The surface this binder covers, on a thioredoxin-dependent peroxiredoxin, combines the beginning of a helix, a pair of strands joined by a tyrosine-bearing loop, and neighbouring loops with positively charged side chains. The binder is an 88-residue minibinder that meets this surface mainly with its first two helices.

Target sequence: MKNTQETIALPDFDVALVKNDIQSSVNLSTLIQDSGRGLVLYFYPKDNTQGCSVQAVDFSHLKEQFENKGYQIIGVSRDGVKSHQSFITKKSLDIPLISDPDEKLCQYFDVIKEKMMYGKTHLGVVRSTFVFDNSGQMTASYRNVKAKEHAEKLLETL

Starting binder: EIILSEEEAYEMFVDAHMDATDYLELKDIDYTEEEVDYVFYSIYAAYKKNKGNLEKVKAEQFGFSKKLIKLFDIAMEILAEKEKELQQ

Here is the predicted structure of the unmutated complex.
Amino acid sequence: MKNTQETIALPDFDVALVKNDIQSSVNLSTLIQDSGRGLVLYFYPKDNTQGCSVQAVDFSHLKEQFENKGYQIIGVSRDGVKSHQSFITKKSLDIPLISDPDEKLCQYFDVIKEKMMYGKTHLGVVRSTFVFDNSGQMTASYRNVKAKEHAEKLLETL
Amino acid sequence: EIILSEEEAYEMFVDAHMDATDYLELKDIDYTEEEVDYVFYSIYAAYKKNKGNLEKVKAEQFGFSKKLIKLFDIAMEILAEKEKELQQ
């Protein structure tokens, strides 16, 4: 995976965070400031698909190791809050997920790509991961990542 | 028995198409994007011709190579699982 070396500021708008059964509205800069931890923010296409499940489970299994390096992990998709709650329960995920059905966060990080599928334009989320340090500065950006072994490879970079 | 709307069928096919791509990548099974697209678009066309009856779509209808018949079987299994999920 290739670091694109982008610098994108965390957005000033709130996002819908799902942690266990609890939905909350959070600002990502405030979340970093309050915790004193950096952030691994990863984008994936859709809950409960094979690749997205592998990626989320891998991040959950490695959560403690990321925390030991000073990072919390949050996943983002365009699925609704109920879908995220079900996905967390079914896969026993230990990471929170952002519900972005309006694509506001996805568009902010430019992770949506167009593909013609079945005679219609499909707008899909490209698997991407952005790393922020505990000051809220982006330190790494990865686009077009593969779900397989991504969390392990990312951990090695930190 | 649930008859899927055109939009539901489209979404099911997009989801299954992405799942198949992920599955093949996770298992290191070597199919090109063009091969996956070709098989899924072929199934979709036949699915619509059979008025949304997935069970009537058969590999023999397409003249697939032996390699592509295996991909067809994977695609059909994923589509069948997605169809079941929508009926719950």

Every structure here is computed, and every verdict on binding comes from a prediction about the interface, with nothing measured. Each candidate makes one substitution in the incumbent, the best design so far, and is compared with it.

## Candidate 1: Y10Q

Q: The binder's Tyr10, in helix 1, rests against the target's Tyr118 and Lys120. Would Y10Q be a step backward in predicted binding?

A: No, more like standing still, and the incumbent stays. Gln10 leaves Lys120 but still touches Tyr118 and hydrogen-bonds to its backbone, which may offset the lost ring. Farther along, binder Asp22 gains a hydrogen bond to target Thr49, while binder Met18 and Asp19 lose contact with Pro45 and Thr49, respectively.

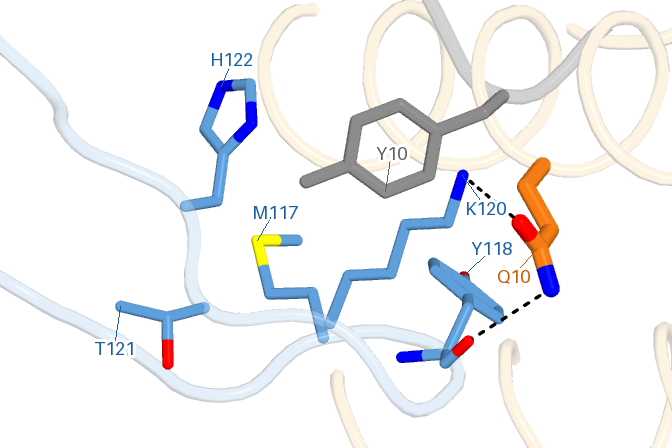
Y10Q near target Tyr118 and Lys120, with the old side chain gray, the new one orange and the target's residues blue. These views use one predicted model apiece and draw its polar contacts as dashes; the description keeps to bonds found in a majority of the models.

## Candidate 2: Y41V

Q: In helix 2, the binder's Tyr41 lies against target Tyr118 and hydrogen-bonds to the backbone of Met116. Is the Y41V variant's predicted binding stronger or weaker?

A: Weaker, so the substitution is dropped. Val41 still touches Tyr118, and binder Phe40 now does too, but the hydrogen bond is gone. Valine has neither tyrosine's reach nor its hydroxyl, and either loss could matter.

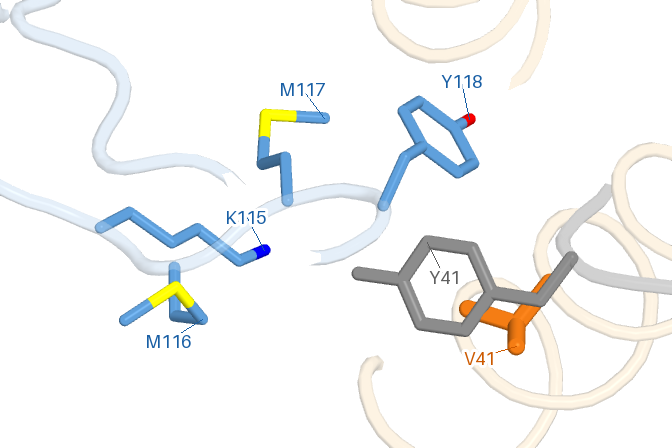
Y41V beside target Met116 and Tyr118.

## Candidate 3: F40A

Q: The binder's Phe40 only grazes target Tyr118. Does the F40A variant lose predicted affinity?

A: No, affinity is preserved in the model, and the incumbent stays. Ala40 is just as marginal a contact. The ring apparently contributes little to this interface.

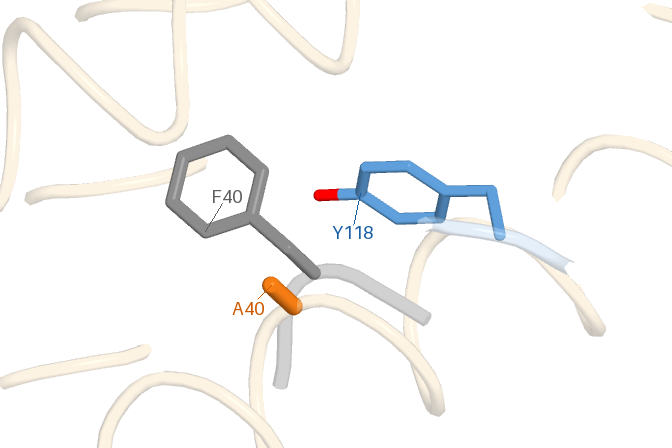
F40A near target Tyr118.

## Candidate 4: Y44L

Q: The binder's Tyr44, also in helix 2, sits against target Tyr118. Would Y44L be a step backward?

A: Yes, predicted binding worsens, and Tyr44 is kept. Leu44 still meets Tyr118, binder Phe40 joins it, and binder Tyr41 gains a hydrogen bond to the Tyr118 backbone. These added contacts do not explain the decline; perhaps a flat ring fits the target's tyrosine better than a branched side chain does.

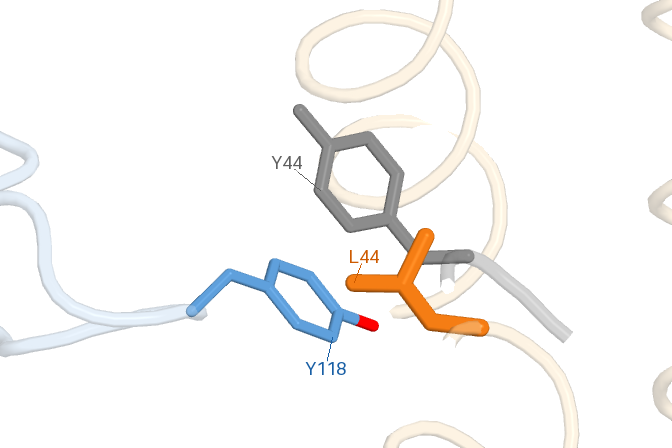
Y44L beside target Tyr118.

## Candidate 5: Y10T

Q: Y10T replaces the binder tyrosine that touches target Tyr118 and Lys120. Which word fits its predicted binding, stronger or weaker?

A: Neither; it is about equal, and the incumbent stays. Thr10 only brushes Tyr118, and binder residues 18, 19 and 22 change contacts as they do with Y10Q. In this design, the ring at position 10 seems dispensable.

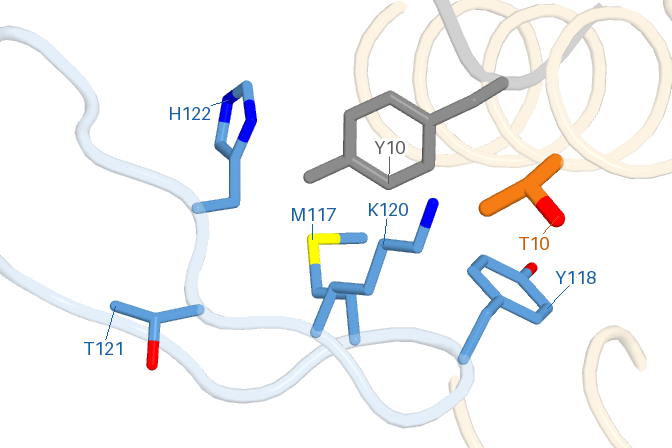
Y10T near target Tyr118 and Lys120.

## Candidate 6: D22E

Q: The binder's Asp22, in helix 1, touches target Gly51, hydrogen-bonds to its backbone and forms a salt bridge with Arg127. Does the D22E variant lose affinity?

A: No, it gains predicted affinity and becomes the incumbent. Glu22 keeps those interactions and adds a hydrogen bond to target Thr49. Its extra methylene probably seats the carboxylate better at the start of the target helix, where exposed backbone NH groups welcome a negative charge. The gain comes although binder Met18, Asp19 and Tyr23 lose their packing with Pro45, Thr49 and Gln50, respectively.

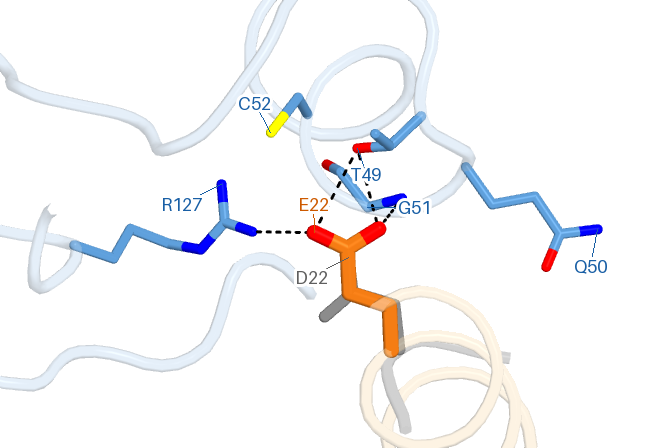
D22E among target Thr49, Gly51 and Arg127.

## Candidate 7: V14N

Q: The binder's Val14, in helix 1, nestles against target Tyr118 and His122. Would V14N set the binder back?

A: Yes, predicted binding worsens sharply, and Val14 stays. The model cannot place this variant reliably, so there are no new contacts to interpret. A polar amide plausibly suits the space beside two rings less well than a compact nonpolar side chain.

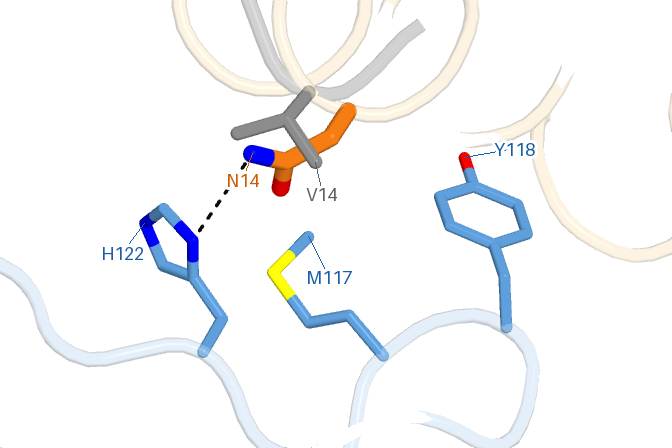
V14N with target Tyr118 and His122.

## Candidate 8: E22Y

Q: The binder's Glu22 hydrogen-bonds to target Thr49 and the Gly51 backbone, and pairs with Arg127. Is E22Y predicted to bind more strongly or more weakly?

A: More weakly, so Glu22 remains. Tyr22 lies against target Gln50, Gly51, Val54 and Ala147, but makes none of those polar bonds. Binder Asp19 gains a hydrogen bond to the Gln50 backbone, while binder Leu26 leaves Gln50 and Val54 and binder Val14 leaves His122. Packing seems a poor replacement for a carboxylate here.

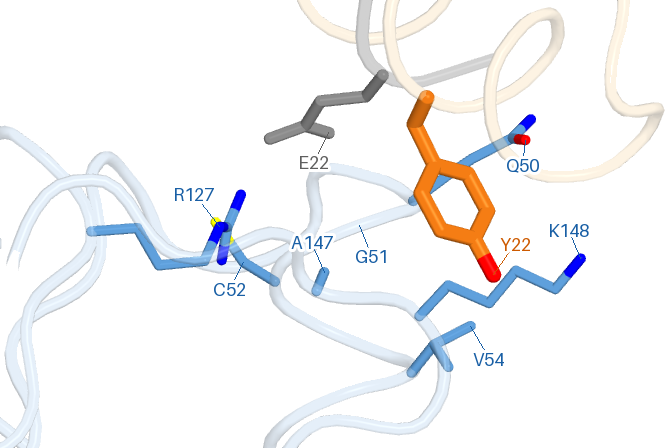
E22Y near target Gln50, Gly51, Val54, Arg127 and Ala147.

## Candidate 9: D28E

Q: The binder's Asp28, in the loop after helix 1, forms a salt bridge with target Lys148. Does D28E cost any predicted affinity?

A: No, it is about the same, and the incumbent stays. Glu28 makes the same salt bridge. A loop and a flexible lysine can probably accommodate either length.

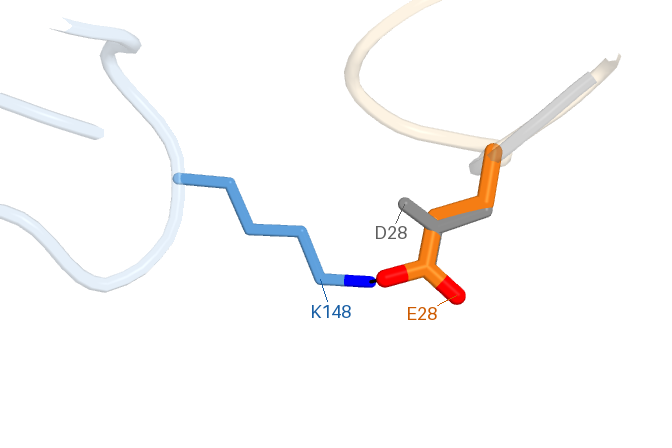
D28E beside target Lys148.

## Candidate 10: Y10N

Q: In the incumbent, now carrying Glu22, binder Tyr10 still touches target Tyr118 and Lys120. Would Y10N be a step backward?

A: Yes, predicted binding worsens greatly, and the substitution is rejected. Asn10 keeps contact with Tyr118 but not Lys120, and the distant salt bridge from binder Asp28 to Lys148 disappears. The contacts do not explain so large a drop, since glutamine and threonine also give up Lys120. Asparagine's poor fit in helices may contribute, though the other two were tested before D22E.

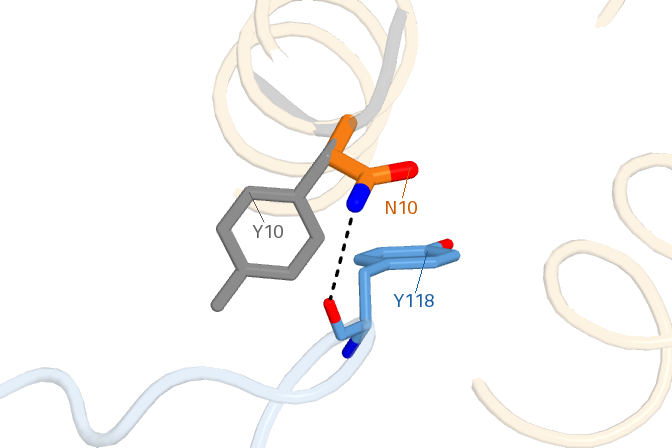
Y10N beside target Tyr118, with the old binder laid onto the new pose.

## Candidate 11: F13W

Q: The binder's Phe13, in helix 1, leans on target Tyr118. Is the F13W variant's computed binding stronger or weaker?

A: Stronger, and it becomes the incumbent. Trp13 meets the same tyrosine, and binder His17 now packs against it as well. The broader indole ring probably encloses Tyr118 more fully.

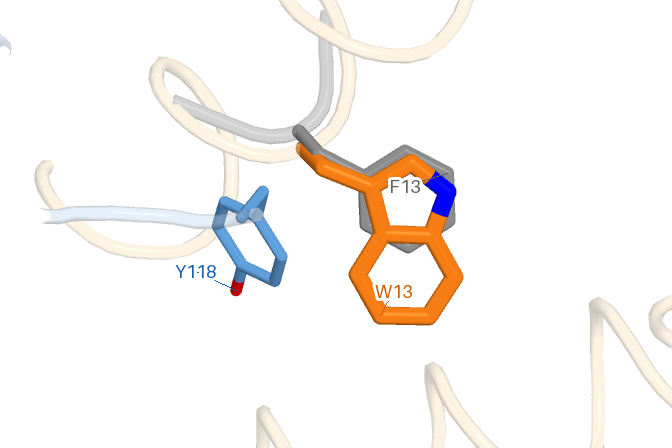
F13W beside target Tyr118.

## Candidate 12: M18F

Q: In the incumbent, binder Met18 in helix 1 touches target Met117. Does the M18F variant lose affinity?

A: No, it is predicted to gain affinity, and it takes over as incumbent. Phe18 lies against target Pro45 and Thr49 instead. A rigid aromatic face may cover the proline ring and the threonine methyl group better than flexible methionine can.

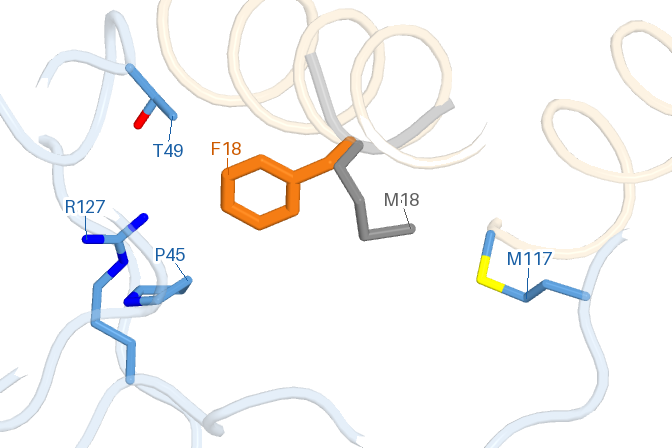
M18F among target Pro45, Thr49 and Met117.

## Candidate 13: I29L

Q: The binder's Ile29, in a loop, has no consistent contact with the target. Would I29L be a step backward?

A: No, predicted binding stands still, and Ile29 stays. Leu29 makes no lasting contact either, so this exchange of similar side chains probably leaves the interface alone.

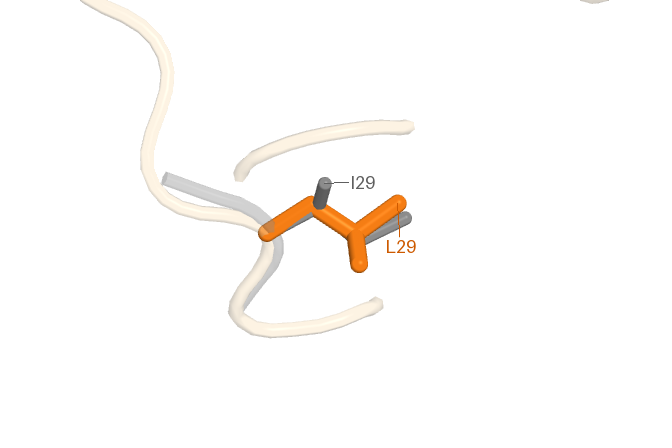
I29L, with no target residue close enough to be drawn.

## Candidate 14: D28N

Q: D28N removes the charge with which binder Asp28 pairs with target Lys148. Is predicted binding stronger or weaker?

A: Neither; it is about equal, and the incumbent stays. Asn28 only skims Lys148. Since keeping the salt bridge and losing it give similar outcomes, it appears to add little, perhaps because water competes for both charges.

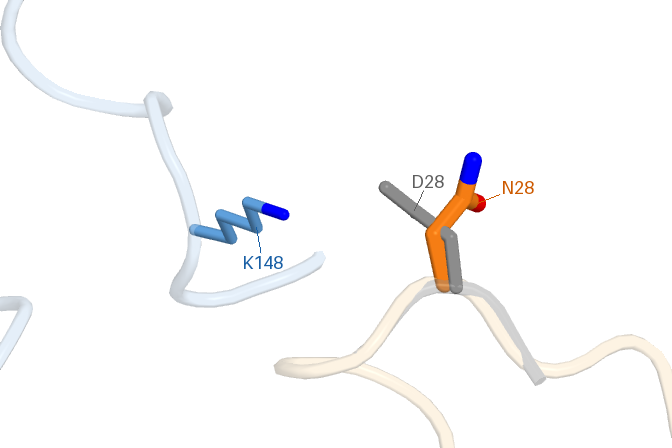
D28N near target Lys148.

## Candidate 15: D37Y

Q: The binder's Asp37, in helix 2, forms a salt bridge with target Lys115. Does the D37Y variant lose affinity?

A: Yes, a great deal of predicted affinity is lost, and Asp37 is kept. No dependable binding arrangement emerges. The cause could be the missing charge, the bulk of the ring, or both.

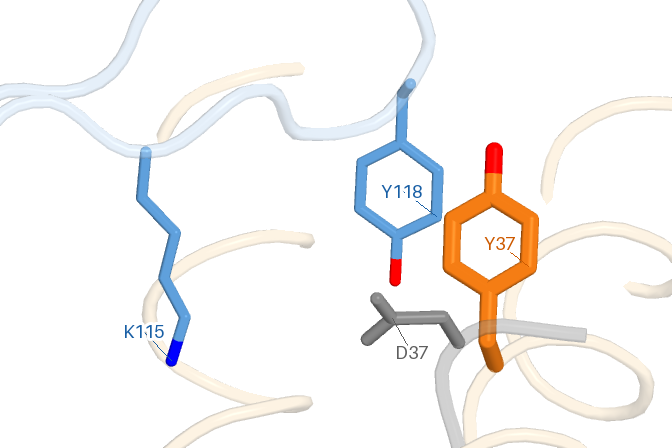
D37Y with target Lys115 and Tyr118.

## Candidate 16: V14E

Q: V14E puts a charge where binder Val14 meets target Tyr118 and His122. Would it be a step backward?

A: Yes, predicted binding becomes far worse, and Val14 remains. Glu14 forms a salt bridge with target Lys46 and both touches and hydrogen-bonds to His122, but it leaves Tyr118. Together with V14N, this suggests that the site needs nonpolar packing, which new polar bonds do not replace.

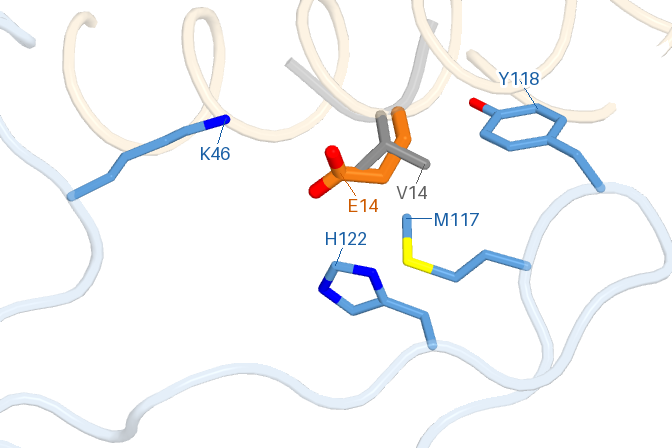
V14E among target Lys46, Tyr118 and His122.

## Candidate 17: H17N

Q: The binder's His17, in helix 1, rests on target Met117 and hydrogen-bonds to Tyr118. Is the H17N variant's predicted binding stronger or weaker?

A: Weaker, so His17 stays. Asn17 keeps both interactions, and binder Val14 gains contact with Met117, so the contacts leave the decline unexplained. The smaller amide may fill the space less well or support the helix less.

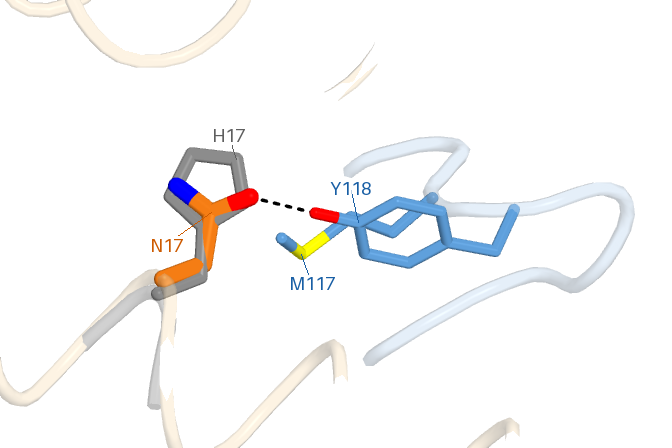
H17N beside target Met117 and Tyr118.

## Candidate 18: E33V

Q: The binder's Glu33, in helix 2, shares target Lys115 with binder Asp37 through a salt bridge of its own. Does the E33V variant lose affinity?

A: Yes, predicted affinity falls, and Glu33 is retained. Short, uncharged Val33 hardly reaches Lys115, making the lost charge pairing the likely cause.

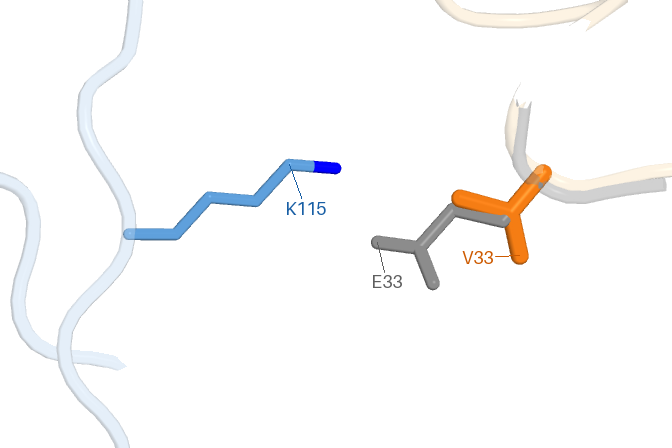
E33V near target Lys115.

## What this target wants

The best design is candidate 12, which carries D22E, F13W and M18F. Its interface is modelled with confidence, and it is predicted to bind far better than the starting binder.

Final binder: EIILSEEEAYEMWVDAHFDATEYLELKDIDYTEEEVDYVFYSIYAAYKKNKGNLEKVKAEQFGFSKKLIKLFDIAMEILAEKEKELQQ

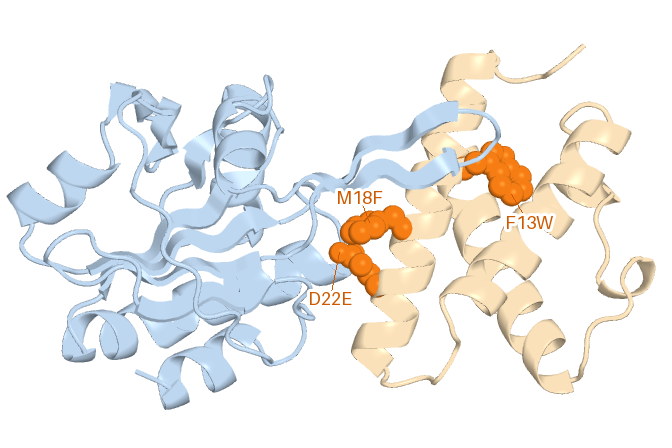
The final complex, with the target pale blue, the binder pale orange and the side chains that differ from the start as orange spheres.

The predictions favor surrounding target Tyr118 with rings and compact nonpolar surface. On the binder, that means tryptophan at 13, valine at 14, histidine at 17 and tyrosines at 41 and 44, with Tyr41 also hydrogen-bonding to the target's Met116 backbone. Phenylalanine at binder position 18 extends the packing to target Pro45 and Thr49.

They also favor acids in particular places. Glutamate at binder position 22 does best of the residues tried there: in the final model it bonds to target Thr49, Arg127 and the backbone of Gln50, Gly51 and Cys52. Binder Glu33 and Asp37 together hold target Lys115. Binder Glu7, Asp15 and Leu26 also contact the target, but their importance is untested.

Binder positions 28, 29 and 40 tolerate the substitutions tried, while position 10 accepts glutamine or threonine in the starting design but not asparagine in a later one. The predictions argue against polar side chains at 14, smaller replacements for the rings at 17, 41 and 44, and trading the acids at 22, 33 or 37 for hydrophobic side chains.